# Substitutions in a minibinder for a NusG-like N-terminal domain

The starting design is a 66-residue minibinder that lays two helices and their connecting loop against a bacterial NusG-like N-terminal domain-containing protein. All structures and outcomes described here come from computation, not experiment.

Target sequence: MSGQITKHADMAEKFWFALYTKPRNEFKAAKQLEAVDVEYYLPTIVKISQWSDRKKKINEPLLRGYIFIFSNEKERILSLEQQAIVRCICQRGRPARIPEWQIDNLKKMLQTNAEFHIKEGLIPGVKVKIKDGPFQGVIGIVQEAEVGKAIVVSIDLLNRSVIAHLPKGSLFEIVRDKQLDLVS

Starting design: MKGLTKEEREERLKIVRRMQKALEKIWKGIVDDVMAFGFTPEAEERTAALDAILDILAKLEEWLEQ

The predicted pose of the binder on its target:
Amino acid sequence: MSGQITKHADMAEKFWFALYTKPRNEFKAAKQLEAVDVEYYLPTIVKISQWSDRKKKINEPLLRGYIFIFSNEKERILSLEQQAIVRCICQRGRPARIPEWQIDNLKKMLQTNAEFHIKEGLIPGVKVKIKDGPFQGVIGIVQEAEVGKAIVVSIDLLNRSVIAHLPKGSLFEIVRDKQLDLVS
Amino acid sequence: MKGLTKEEREERLKIVRRMQKALEKIWKGIVDDVMAFGFTPEAEERTAALDAILDILAKLEEWLEQ
Repeated sequence: MSGQITKHADMAEKFWFALYTKPRNEFKAAKQLEAVDVEYYLPTIVKISQWSDRKKKINEPLLRGYIFIFSNEKERILSLEQQAIVRCICQRGRPARIPEWQIDNLKKMLQTNAEFHIKEGLIPGVKVKIKDGPFQGVIGIVQEAEVGKAIVVSIDLLNRSVIAHLPKGSLFEIVRDKQLDLVS
Repeated sequence: MKGLTKEEREERLKIVRRMQKALEKIWKGIVDDVMAFGFTPEAEERTAALDAILDILAKLEEWLEQ
């Protein structure tokens, strides 16, 4: 008990938070966070660019202007000191936590090579778990689309929906909120 | 259609980057509004518009750097 204060207990407990980055500074933010040993998740997608003379694969942030961190309070404050970071997203004046299952769910969805679209707003519906195909294990909402069906995953804190085409004939089953707590 | 000289490209790059920096200030204002008032349709529209402008500037920047 050599004079360290009791707030070191907060250093052990980590949660997921969302941070705003400066525009188009998501990868710089990731590098800065890595340099100070803060665990982060920057969801990305690969797009094919035809702006230049040939097709080029470009790695882009899925959620522009955001990066996630898994941090305690000291690491969260350290993250806010990085030049590429603007704000931590808060609710009621406190840093807002993201349920771990939503982060894991997004990671699972993005392991596919599907084309993803981002839509503002949360899409209401009954949550299902996909049972087969490339989205197996993903929890989301199945929605009718102009061509076939879509699987919708959200990050509630960001008011964003991530949408992809669901392969024809995909199997899925209804999931209750209690099951989400057990599966995360 | 040989394009721009090195000095012309560098001058235009400075302008593009100055515009990007100015838009960064607008972005911070939108972030502050969302933090204070939540995700309103107005804030979402402004975010989408700013993102589209930044996309165009990024493509122009890439072209000028070739």

On the binder's first helix, E24 and W27 rest on target P23, and W27 also touches target G65 and hydrogen-bonds to the backbone of target T21. Farther along, binder V31 meets target Y20 and R87, binder D32 forms a salt bridge with that arginine, and binder M35 lies against target Y20, I89 and C90. The binder's loop sets F39 against target L158 and N159.

The second helix makes salt bridges from E44 to target R160, from D51 to target R64, and from D55 to target R24 and R64. Binder E44 also lies close to the like-charged target E120. Binder L54, A58 and K59 contact target P23, R24 and W51, respectively. This design is the first lead, and each variant is built from and compared with the current lead.

1. Assuming the binder acquires D32N and D55I, the complex is predicted to be much less stable. In the current lead, D32 pairs with target R87, and D55 with target R24 and R64. Neither replacement is charged, so lost salt bridges are a likely cause, although the variant cannot be placed reliably on the target.

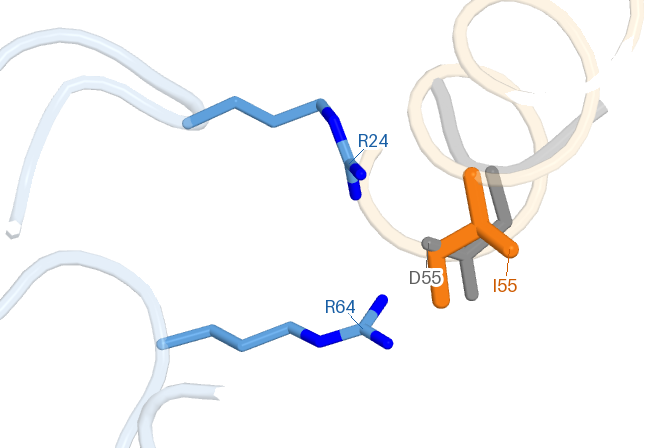
Binder D55I overlaid on the lead's pose, with the old side chain gray, the new one orange, and target R24 and R64 blue. Each close-up shows one of several predicted models, with close polar atoms joined by dashes; the text counts only contacts that most of the models share.

2. The predicted effect of W27H and M35D is strongly affinity-reducing. No dependable binding mode emerges. Histidine offers less surface than tryptophan to target P23 and G65, while aspartate brings a charge to the nonpolar patch of target Y20, I89 and C90. Either change could undermine the packing of the first helix.

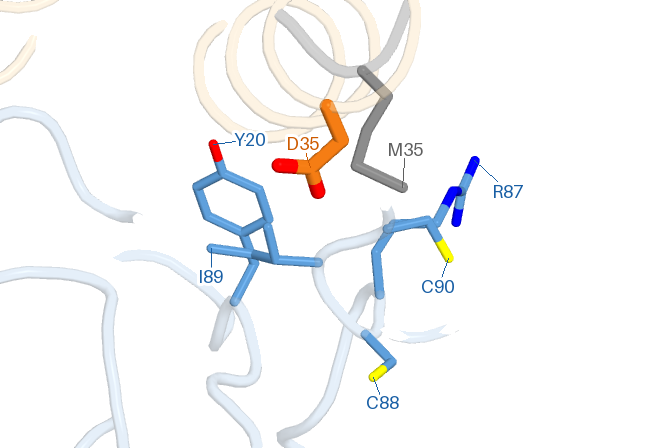
Binder M35D overlaid on the lead's pose, beside target Y20, R87, I89 and C90.

3. Following F39V and E44V, the binder is expected to hold the target far less tightly. Valine probably cannot match the reach of the F39 ring toward target L158 and N159, and it cannot replace the salt bridge from E44 to target R160. The variant's own contacts are uncertain.

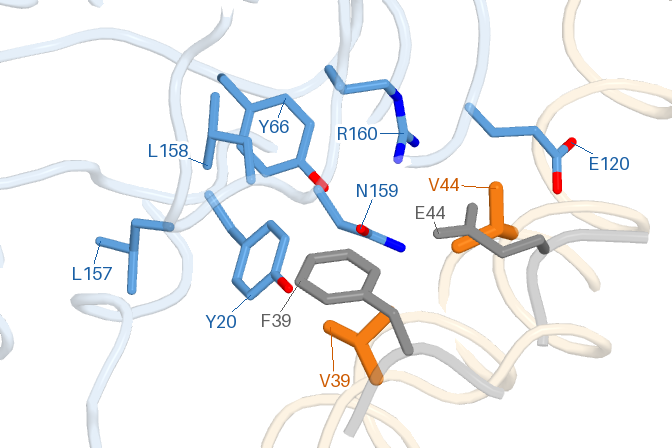
Binder F39V and E44V, with target E120, L158, N159 and R160 among the surrounding residues.

4. D32R and D51E in the binder are expected to lower affinity. The first puts a positive charge where aspartate pairs with target R87, suggesting repulsion. The second keeps the negative charge facing target R64 but lengthens the side chain. Without a trustworthy model of the complex, these explanations remain tentative.

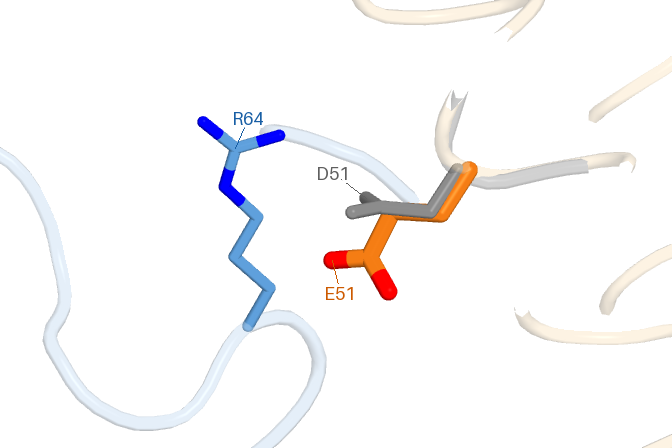
Binder D51E near target R64, superimposed on the lead's pose.

5. As a result of V31Y and F39W, predicted affinity decreases. Both enlarge side chains that already touch the target, V31 at target Y20 and R87, and F39 at target L158 and N159. The extra bulk may fit poorly, but the variant's placement is too uncertain to show a clash.

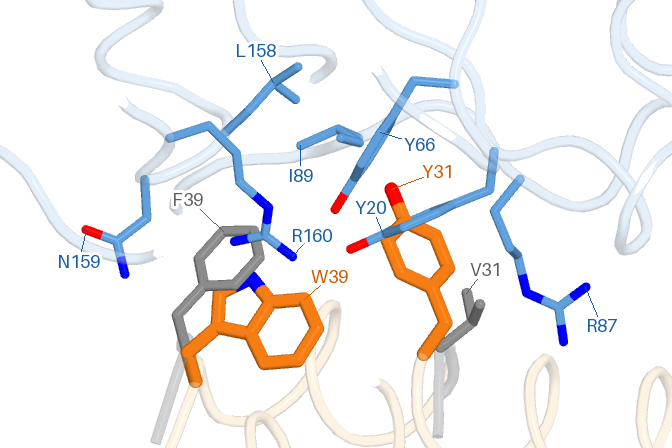
Binder F39W and V31Y on the lead's pose, near target Y20, R87, L158 and N159.

6. Assuming the binder acquires K28Y and K59L, the modelled complex is more stable, and this design becomes the current lead. On the first helix, K28 only grazes target V86, whereas Y28 lies against both V86 and K22 of the target. Binder W27 also gains contact with target Y20. On the second helix, L59 does not keep the lysine's steady contact with target W51. An uncharged ring plausibly suits the surface beside a target lysine, although neither substitution is tested alone.

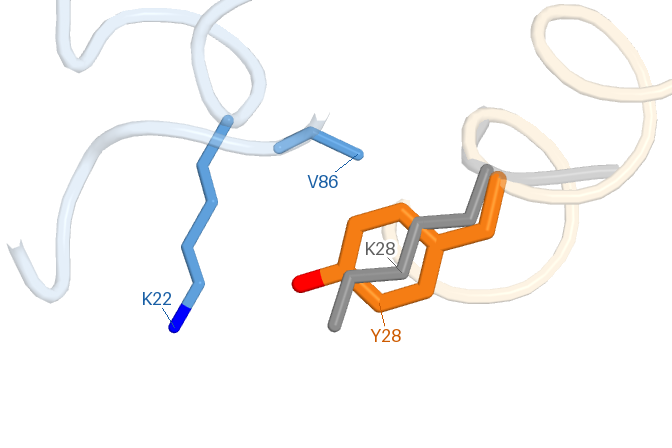
Binder K28Y with target K22 and V86.

7. On its own, A48Y is computed to be strongly affinity-reducing. The alanine, on the second helix, just brushes target E120, and the tyrosine finds no lasting partner. Meanwhile, binder W27 trades its contact with target Y20 for one with target G65. These small shifts do not explain so large a loss, though the position may have little room for a ring.

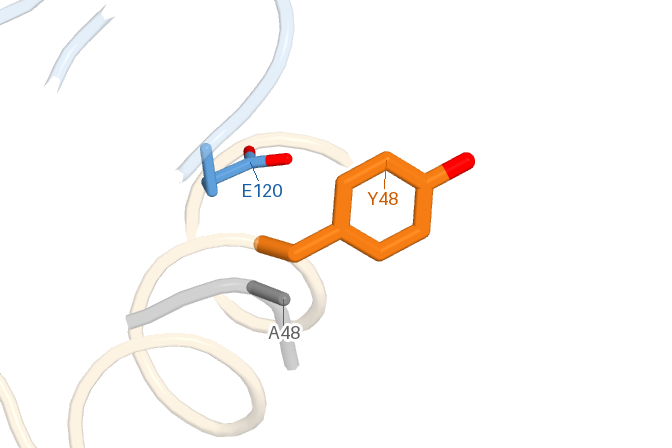
Binder A48Y with target E120.

8. Following D32N and D55N, predicted binding is much weaker, and no reliable arrangement is found. Asparagine is close to aspartate in size but cannot form salt bridges with target R87, R24 or R64. Keeping position 55 polar does not avoid the loss seen in design 1, which suggests that charge matters at one or both sites. Both designs contain D32N, so position 55 cannot be judged separately.

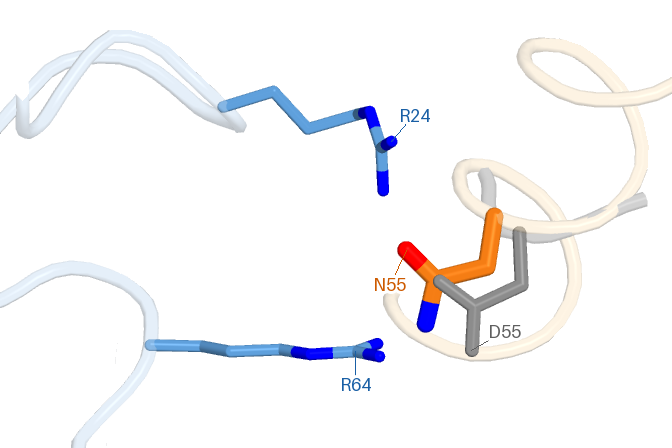
Binder D55N superimposed on the lead's pose, with target R24 and R64.

9. E24L and E44K are expected to lower affinity sharply. In the current lead, binder E24 rests on target K22 and P23, while E44 pairs with target R160 and hydrogen-bonds to target N159. Lysine might relieve the repulsion from target E120, but it would also face R160 with a like charge. The new contacts are unresolved, as is the leucine's share of the loss.

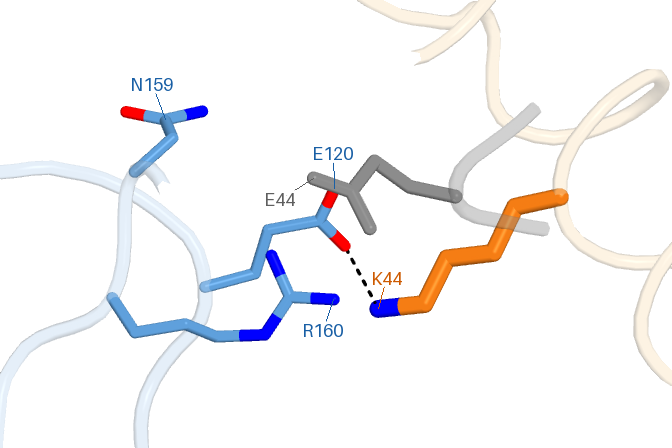
Binder E44K with target E120, N159 and R160.

10. As a result of E24V and F39M, computed affinity falls steeply. Valine offers a shorter side chain to target K22 and P23 and is less favorable in a helix. Methionine remains hydrophobic but lacks the flat ring that meets target L158 and N159. Shape may therefore matter at either site, though there is no dependable structure to confirm it.

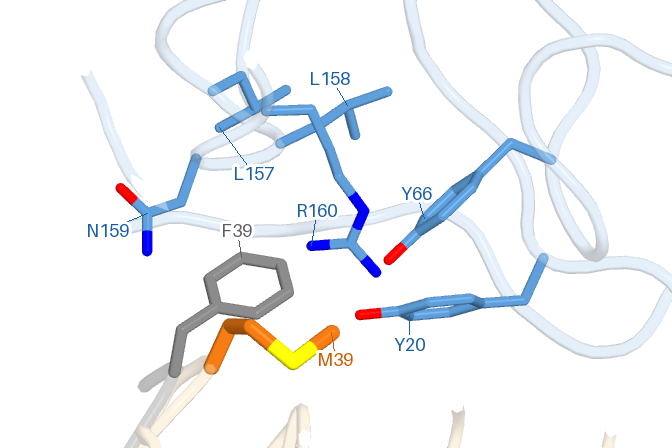
Binder F39M near target Y20, Y66, L158 and N159.

11. Assuming the binder acquires D51N, the complex is predicted to be more stable, and the substitution joins the current lead. Although D51 forms a salt bridge in the starting design, it hardly reaches target R64 in design 6. Asparagine settles against that arginine, while binder E44 loses its hydrogen bond to target N159. This single substitution suggests that position 51 benefits from packing and does not need a negative charge.

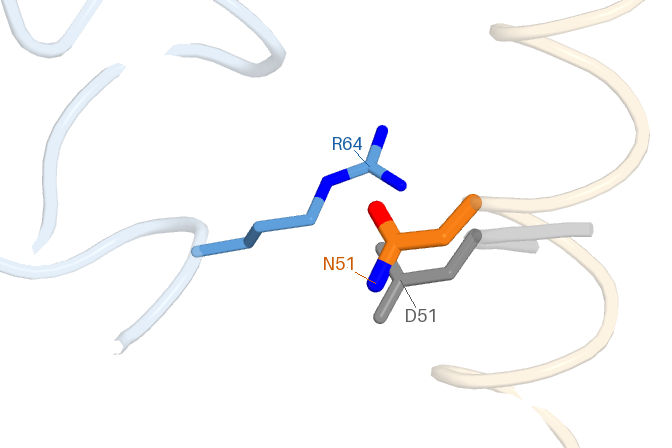
Binder D51N with target R64.

12. The pair E44R and L54E is predicted to be strongly affinity-reducing. Arginine reverses the charge that pairs with target R160, and glutamate replaces a leucine lying on the nonpolar ring of target P23. Repulsion and the cost of burying a charge are both plausible, but the variant has no well-defined position on the target.

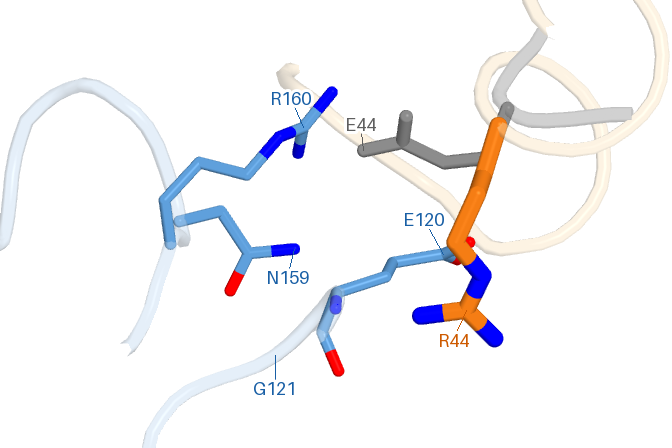
Binder E44R overlaid on the lead's pose, near target E120, N159 and R160.

13. Following E44Y and A58K, the design is expected to bind far less tightly. Tyrosine gives up the salt bridge to target R160. Binder A58 only skims target R24, and a lysine there would bring positive charge close to that arginine. Either could contribute, and the resulting interface cannot be modelled with confidence.

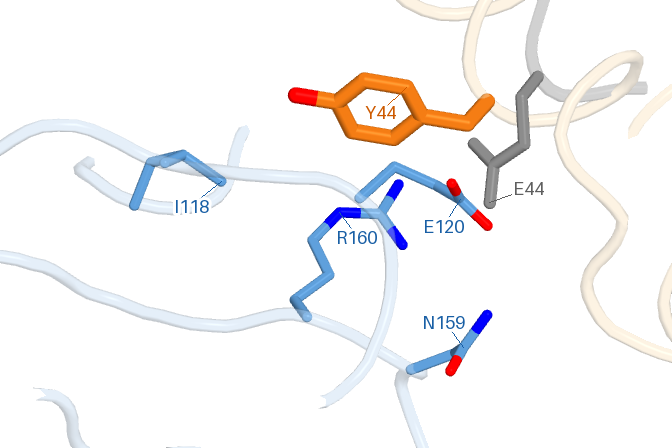
Binder E44Y with target I118, E120, N159 and R160.

14. V31L and E44I in the binder are expected to reduce affinity greatly. Leucine changes the shape presented to target Y20 and R87, and isoleucine cannot pair with target R160. The new geometry is uncertain. Every replacement of E44 so far accompanies a large loss, which points toward its salt bridge, although each comes with a second substitution.

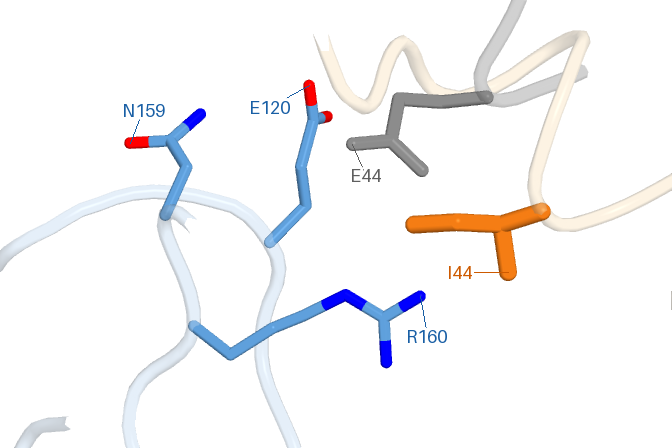
Binder E44I with target E120, N159 and R160.

15. As a result of M35F and N51E, predicted affinity drops markedly, and no convincing complex emerges. The flexible methionine fits among target Y20, R87, I89 and C90, where a rigid ring may not. Glutamate restores a negative charge near target R64, but here, as in design 4, its effect is entangled with another change.

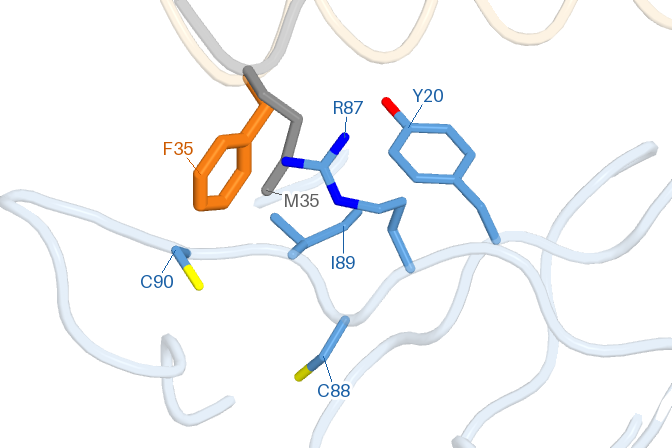
Binder M35F on the lead's pose, beside target Y20, R87, I89 and C90.

16. Assuming the binder acquires L23G and N51F, the computed complex is more stable, and both are carried into the current lead. Binder F51 keeps the contact with target R64 and extends to target P23, while binder W27 regains target G65. An aromatic ring can lie against both proline and arginine, which may explain the gain. Neither leucine nor glycine at binder position 23 makes steady contact with the target, so any contribution from L23G is unexplained.

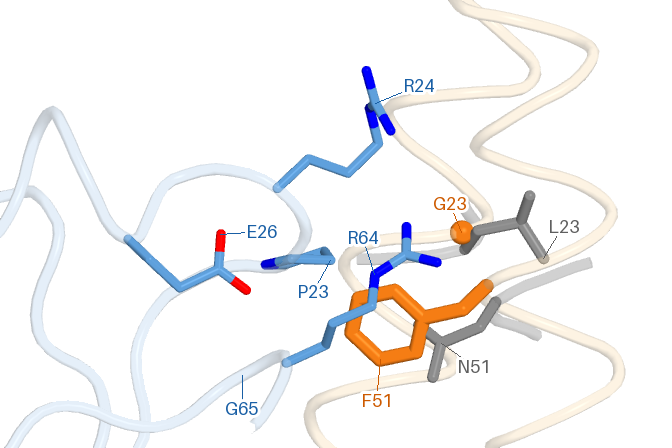
Binder N51F and L23G, with target P23, R24, E26, R64 and G65.

17. The modelled effect of E24F and F39D is strongly affinity-reducing. The first places a bulky ring where glutamate meets target K22 and P23. The second replaces the ring against target L158 and N159 with a short, charged group, probably a poor partner for leucine. Where the variant sits is unclear.

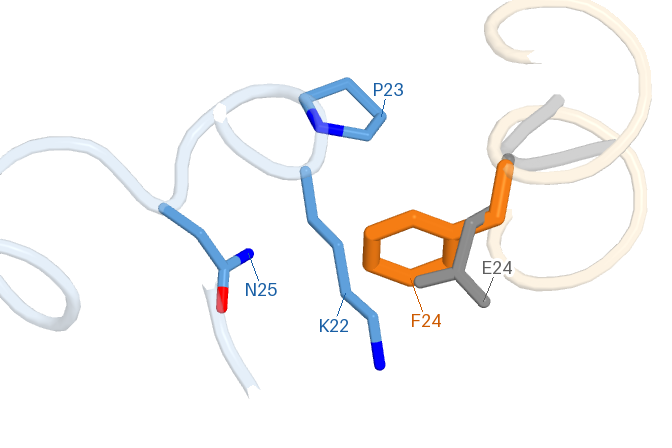
Binder E24F superimposed on the lead's pose, with target K22, P23 and N25.

18. Following F39W and L59K, predicted binding is much weaker, with no reliable placement. In the current lead, L59 does rest on target W51, and lysine restores the starting residue, which also touches that tryptophan in the starting design. F39W appears in design 5 as well, so a poor fit near target L158 and N159 is a reasonable suspicion, though it is never tested alone.

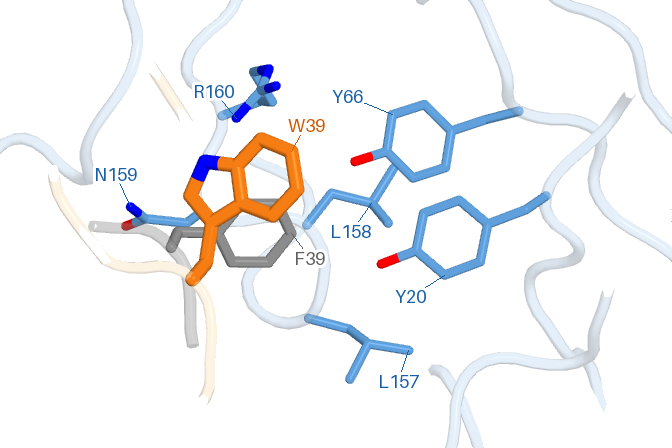
Binder F39W near target Y20, Y66, L158 and N159.

The best of the series is design 16, which carries L23G, K28Y, D51F and K59L relative to the start. Its predicted binding is far better than that of the starting design, and its interface is modelled with confidence.

Final design: MKGLTKEEREERLKIVRRMQKAGEKIWYGIVDDVMAFGFTPEAEERTAALFAILDILALLEEWLEQ

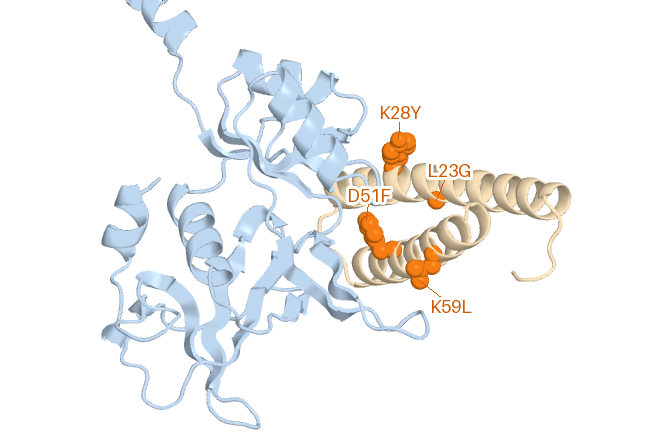
The whole final complex, with the target pale blue, the binder pale orange, and side chains that differ from the start shown as orange spheres.

Against this target, the predictions favor close nonpolar packing supported by well-placed acids. On the binder's first helix, that means tryptophan at 27 against target P23 and the T21 backbone, tyrosine at 28 against target K22 and V86, and a compact valine at 31 and flexible methionine at 35 around target Y20. The favored designs also keep E24, L54 and the loop's F39. Binder position 51 does better with an uncharged side chain that lies against target R64, and the best design uses phenylalanine, which also reaches target P23.

The favored acids are binder D32 facing target R87, E44 facing target R160, and D55 facing target R24 and R64. The predictions disfavor designs that neutralize or reverse these charges, put charge at binder positions 35, 39, 54 or 58, or reshape the side chains at 24, 27, 31, 35 or 39. Most of these preferences are inferred from paired substitutions. The most direct are for asparagine over aspartate at 51 and for alanine over tyrosine at 48.